# Design review: a nanobody against a Castellaniella antitoxin

The nanobody covers a largely helical surface of the Castellaniella antitoxin Xre/MbcA/ParS toxin-binding domain-containing protein, where acidic and hydrophobic side chains lie side by side, bordered by loops.

Target sequence: MNEYMALESVDIIDVVRMGVPALAIDDLARGMGVPSARLITWMGWPVAAIERKIRARSALSKAAGGQVFLLIQLISQIQQMVNESGNPDGFDAAAWLGNWLTELNPALGCVSPGEYMDTAAGFSLLSDTLARMQSGAYV

Starting nanobody: DVQLQASGGGSVQAGGSLRLSCVASQNLLYAAYMGWYRQVPGSQRERVALISDDNTLYAGSVEGRFTISRDNAKNSIYLQMNNLKPEDSAVYYCRASSYRSYWGQGTQVTVSS

At the start, the binder's CDR1 rests on target Val15 and Leu23, CDR2 on Asp14, Met18 and Gly19, and CDR3 on Leu28, Gly31 and Ala94. Framework Arg47 forms salt bridges with target Asp11 and Asp14.

All structures and outcomes come from computing and comparing predicted complexes, not from measurement. Each trial makes one or more swaps in the template, the best binder design so far, and is judged against it.

## 1. Leucine 57 to lysine

Binder Leu57, in CDR2, lies against target Asp14. With lysine the design ranks higher and becomes the template. Lys57 keeps the contact and adds a salt bridge to Asp14. A polar side chain probably suits this acidic neighbour better than a hydrocarbon does.

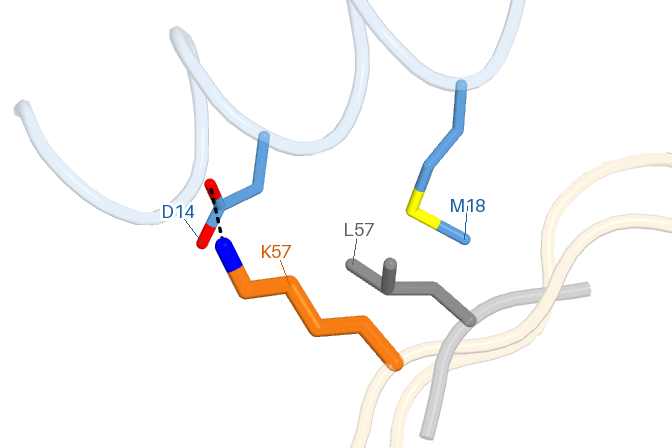
Leucine 57 (gray) to lysine (orange), with target Asp14 and Met18 in blue. The close-ups each come from a single predicted structure, whose polar contacts are dashed; the text goes by what most predictions agree on, which may be fewer bonds.

## 2. Aspartate 53 to serine

Asp53 of CDR2 only grazes target Arg57. Serine is predicted to improve binding and is carried forward. It hydrogen-bonds to the backbone of target Gly19, while binder Tyr33 gains contact with target Phe69. A small, neutral hydroxyl may fit against this loop more easily than a carboxylate.

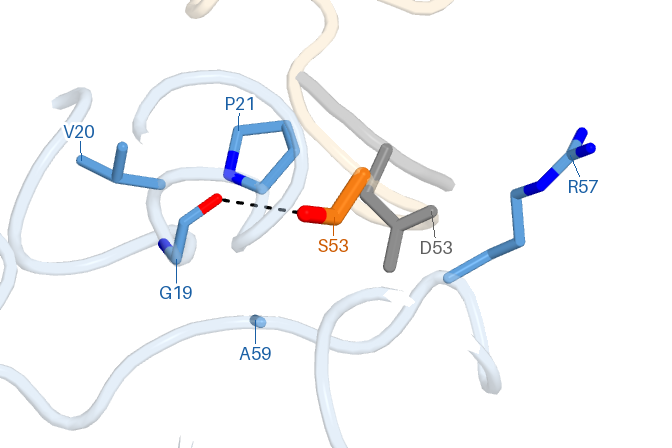
Aspartate 53 to serine, near target Gly19, Pro21 and Arg57.

## 3. Serine 97 to valine

Ser97, in CDR3, has no stable partner on the target. The valine variant is a better predicted binder and takes over as the template. Val97 meets target Leu7, a hydrophobic pairing that plausibly explains the gain. Nearby, binder Tyr33 leaves Leu7, Leu50 shifts from target Met18 to Asp11, and Ser98 loses a hydrogen bond to target Asp27.

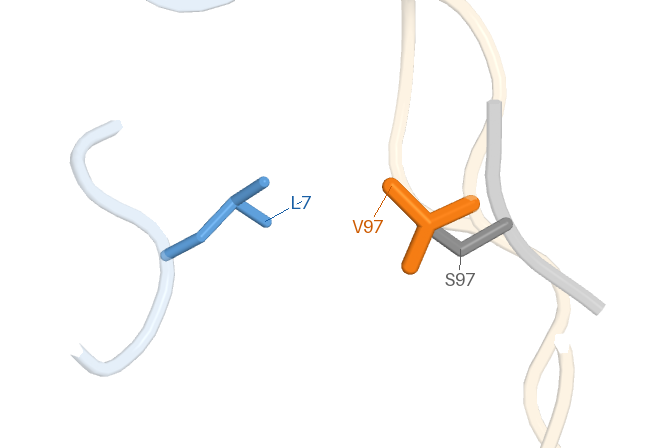
Serine 97 to valine, beside target Leu7.

## 4. Tyrosine 33 to isoleucine

Tyr33 of CDR1 sits on target Val15 and Phe69. Isoleucine ranks lower and is dropped. It keeps Val15 but trades Phe69 for target Pro21, and the binder shifts, losing the bond from Ser53 to target Gly19. The shorter, branched side chain seems unable to fill the ring's place.

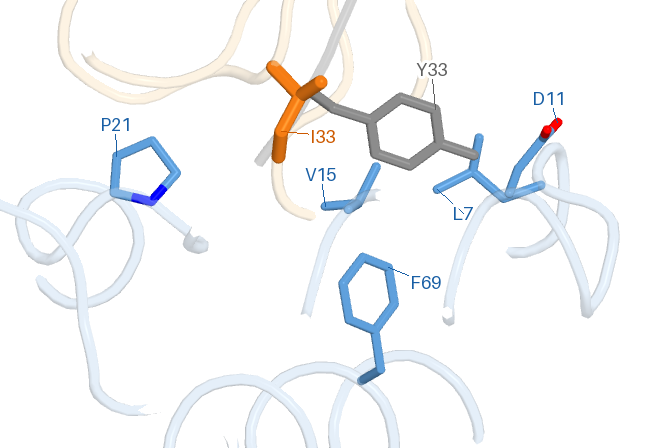
Tyrosine 33 to isoleucine, with target Val15, Pro21 and Phe69.

## 5. Tyrosine 33 to phenylalanine

This swap removes the hydroxyl from the ring that covers target Val15 and Phe69. Predicted binding is about the same, so tyrosine stays. Phe33 holds both contacts, suggesting that the ring matters more than its hydroxyl.

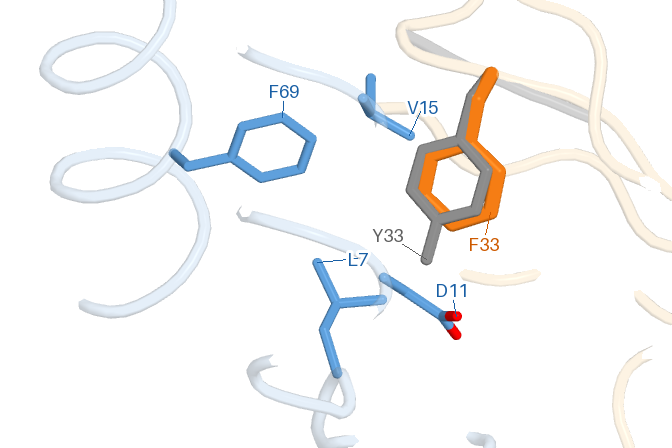
Tyrosine 33 to phenylalanine, with target Val15 and Phe69.

## 6. Tyrosine 33 to tryptophan

A larger ring system replaces the tyrosine on target Val15 and Phe69. The design ranks about level with the template, which is retained. Trp33 keeps those contacts and also reaches target Leu7 and Asp11, but the extra coverage apparently brings no net benefit.

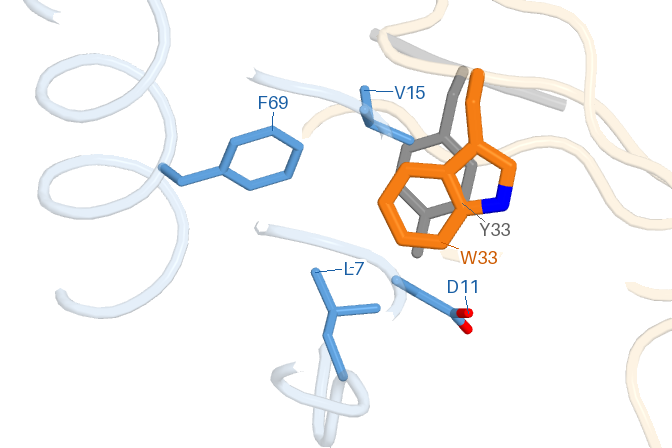
Tyrosine 33 to tryptophan, among target Leu7, Asp11, Val15 and Phe69.

## 7. Valine 97 to glutamine

Binder Val97 leans on target Leu7. Glutamine is expected to leave affinity much as it is, and valine remains. Gln97 also touches Leu7, perhaps through its methylene groups, so reaching that leucine may count for more than being wholly nonpolar.

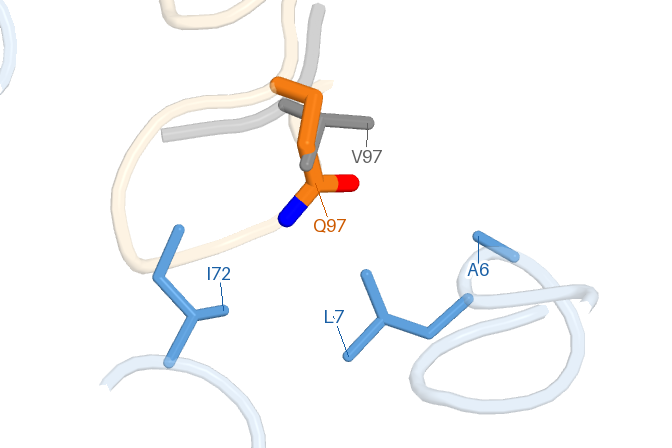
Valine 97 to glutamine, near target Ala6, Leu7 and Ile72.

## 8. Isoleucine 51 to aspartate

Ile51 of CDR2 makes only marginal contact with target Met18. Aspartate gives a far poorer predicted binder and is discarded. Its contact is just as marginal, and although binder Leu50 moves from target Asp11 to Met18, the interface does not explain so large a loss. This position usually faces the nanobody core, where a charge could unsettle CDR2.

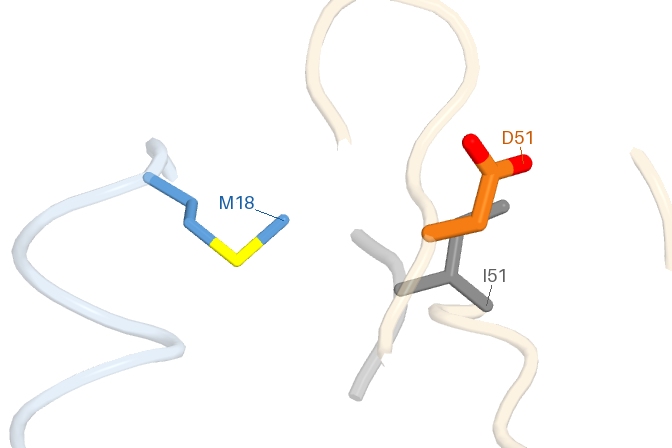
Isoleucine 51 to aspartate, with target Met18.

## 9. Tyrosine 33 to lysine

A flexible, charged chain replaces the ring on target Val15 and Phe69. The swap is predicted to impair binding severely and is not kept. Lys33 forms a salt bridge with target Asp11, but the hydrophobic contacts vanish and the binder docks differently. An ion pair appears to be a poor substitute for the ring.

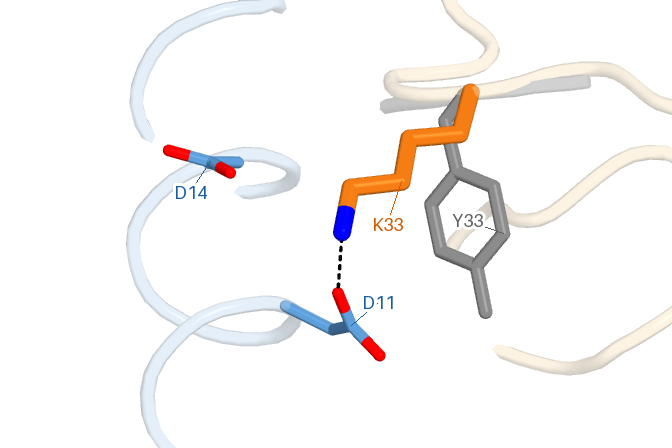
Tyrosine 33 to lysine, with the old binder overlaid on the new pose beside target Asp11 and Asp14.

## 10. Leucine 50 to histidine

Leu50 of CDR2 rests against target Asp11. Histidine ranks far lower, leaving the template unchanged. His50 contacts target Met18 instead, binder Tyr33 loses target Phe69, and framework Tyr37 loses its hydrogen bond to Asp11, although Ser98 regains its bond to target Asp27. The rigid, polar ring probably disturbs its neighbours.

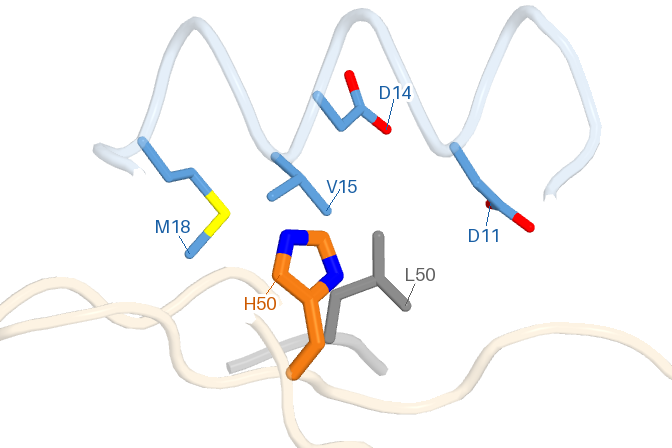
Leucine 50 to histidine, among target Asp11, Asp14, Val15 and Met18.

## 11. Lysine 57 to asparagine

Binder Lys57 lies along target Asp14 and forms a salt bridge with it. Asparagine makes little difference to predicted binding, so lysine stays. Asn57 turns to target Met18, as does Leu50, while binder Arg47 and Arg100 gain hydrogen bonds to the target's Val10 backbone and Tyr4, respectively. The salt bridge thus looks dispensable: polarity may suffice, or the new contacts may compensate.

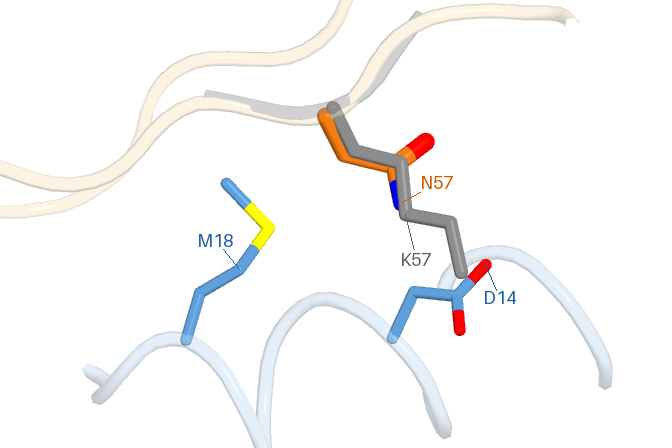
Lysine 57 to asparagine, beside target Asp14 and Met18.

## 12. Tyrosine 30 to lysine

Tyr30 of CDR1 spreads over target Leu23, Asp26 and Asp27. The ranking hardly moves with lysine, and the template stands. Lys30 retains only Leu23, which suggests that the ring's contact with the aspartates contributes little.

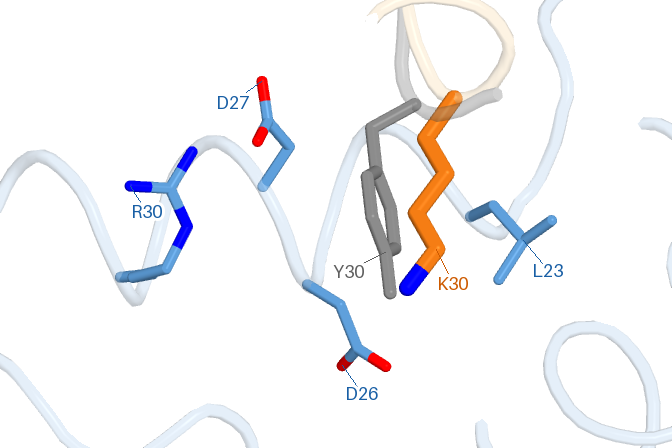
Tyrosine 30 to lysine, with target Leu23, Asp26, Asp27 and Arg30.

## 13. Alanine 32 to valine, serine 52 to alanine, serine 98 to threonine

In CDR1, Ala32 touches target Phe69. Ser52 of CDR2 contacts target Met18 and hydrogen-bonds to the Gly19 backbone, while Ser98 of CDR3 skims target Asp27 and Ile72. Together the swaps are expected to enhance affinity, and all enter the template.

Val32 now reaches target Val20 as well as Phe69. Ala52 gives up the hydrogen bond but keeps Met18, which binder Lys57 now also touches, and Thr98 stays peripheral. Fuller hydrophobic packing is a plausible cause, though no single swap can be credited.

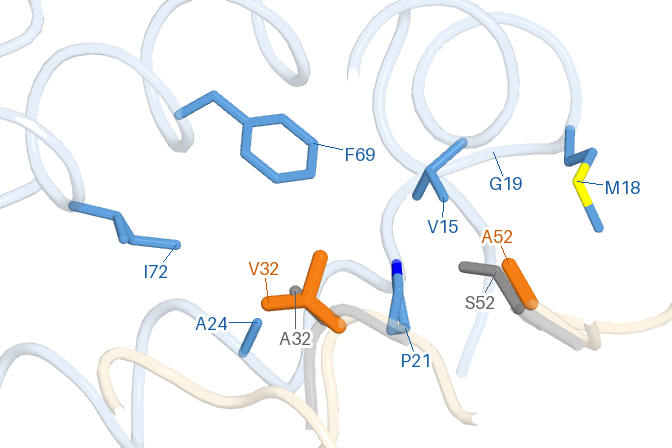
Alanine 32 to valine and serine 52 to alanine, near target Met18, Gly19 and Phe69.

## 14. Arginine 100 to isoleucine

Arg100 of CDR3 makes no lasting contact with the target. The isoleucine variant is a comparable predicted binder and is not adopted. Ile100 lies against target Asn2, Glu3 and Tyr4, but this end of the chain may be too mobile to reward packing.

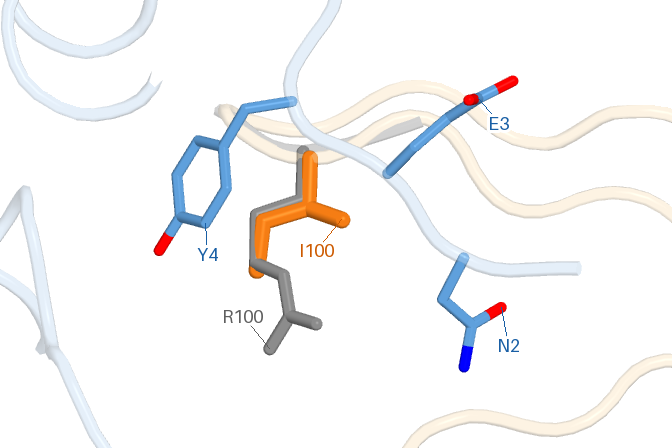
Arginine 100 to isoleucine, with target Asn2, Glu3 and Tyr4.

## 15. Leucine 29 to isoleucine, alanine 31 to isoleucine, tyrosine 33 to phenylalanine

Within CDR1, Leu29 brushes target Leu23 and Arg57, Ala31 brushes Pro21, and Tyr33 covers Asp11, Val15 and Phe69. The combination is expected to reduce affinity and is set aside.

Ile29 settles onto target Leu23 and Arg57, Ile31 still scarcely reaches Pro21, and Phe33 exchanges Asp11 for Leu7. These contacts offer no clear cause. Phenylalanine alone is neutral in an earlier template, so the isoleucines may strain the loop, but neither is tested separately.

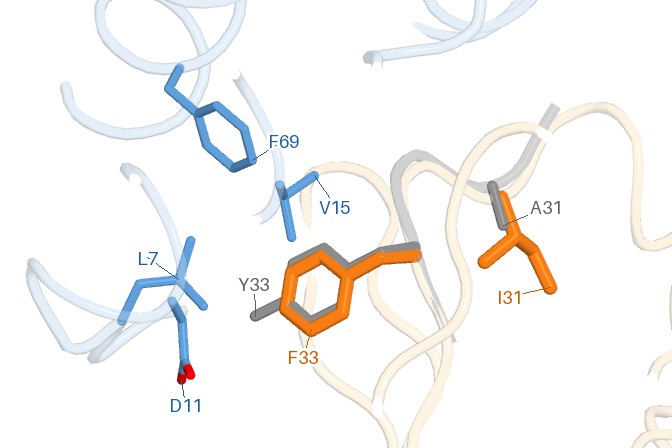
Tyrosine 33 to phenylalanine and alanine 31 to isoleucine, with target Leu7, Asp11, Val15 and Phe69.

## 16. Tyrosine 33 to arginine, alanine 52 to methionine, tyrosine 99 to threonine

Binder Tyr33 contacts target Asp11, Val15 and Phe69, and Ala52 meets Met18. Tyr99 of CDR3 nestles among target Asp27, Leu28, Gly31 and Ala94. The variant ranks far lower and is rejected. It cannot be placed reliably on the target, so its contacts are unknown. Losing both aromatic rings while enlarging a small residue may spoil the fit, but the effects cannot be separated.

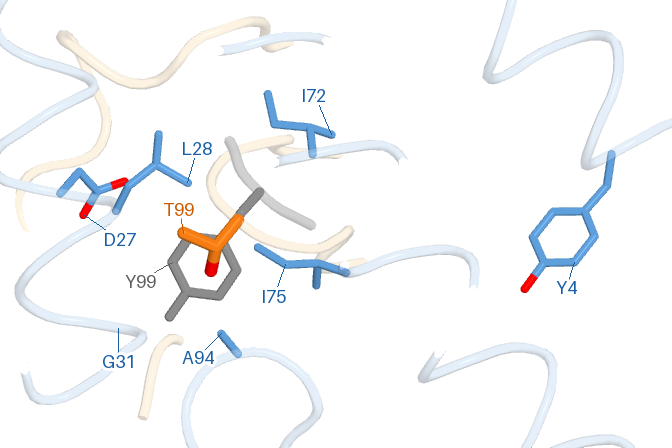
Tyrosine 99 to threonine, with target Asp27, Leu28, Gly31 and Ala94.

## The resulting design

The best design is the template from trial 13, which ranks far higher than the start. It carries alanine 32 to valine, serine 52 to alanine, aspartate 53 to serine, leucine 57 to lysine, serine 97 to valine and serine 98 to threonine. Its interface is predicted with confidence.

Final nanobody: DVQLQASGGGSVQAGGSLRLSCVASQNLLYAVYMGWYRQVPGSQRERVALIASDNTKYAGSVEGRFTISRDNAKNSIYLQMNNLKPEDSAVYYCRAVTYRSYWGQGTQVTVSS

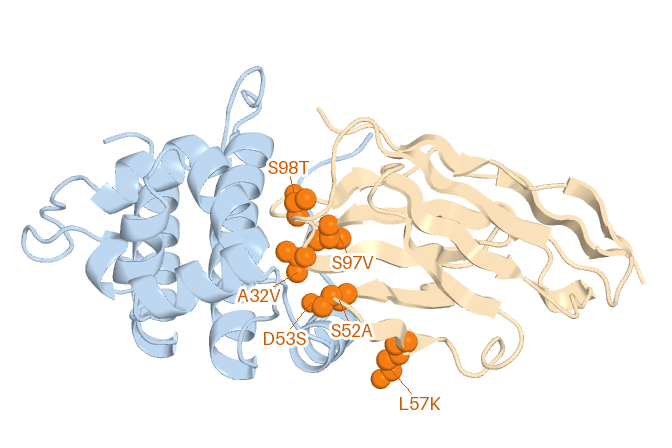
The final complex, with the target pale blue, the binder pale orange and the changed side chains as orange spheres.

## What this target wants

The predictions favor an aromatic ring at binder position 33, over target Val15 and Phe69, with tyrosine, phenylalanine and tryptophan all serving. They also favor a side chain at 97 that reaches target Leu7, serine at 53 against the Gly19 backbone, and a polar residue at 57 near Asp14. Val32, Ala52 and Thr98 are supported as a set.

In the final model, binder Tyr37, Arg47 and Arg95 engage target Asp11, Arg47 also pairs with Asp14, Asn55 bonds to the Met18 backbone, and Tyr99 covers the patch around Leu28. None is varied alone, so keeping them is the cautious choice. Binder positions 30 and 100 appear more tolerant.

The predictions disfavor isoleucine or lysine at 33, histidine at 50, aspartate at 51, and the combinations in trials 15 and 16. Added contacts, even a salt bridge, do not by themselves make a better predicted binder.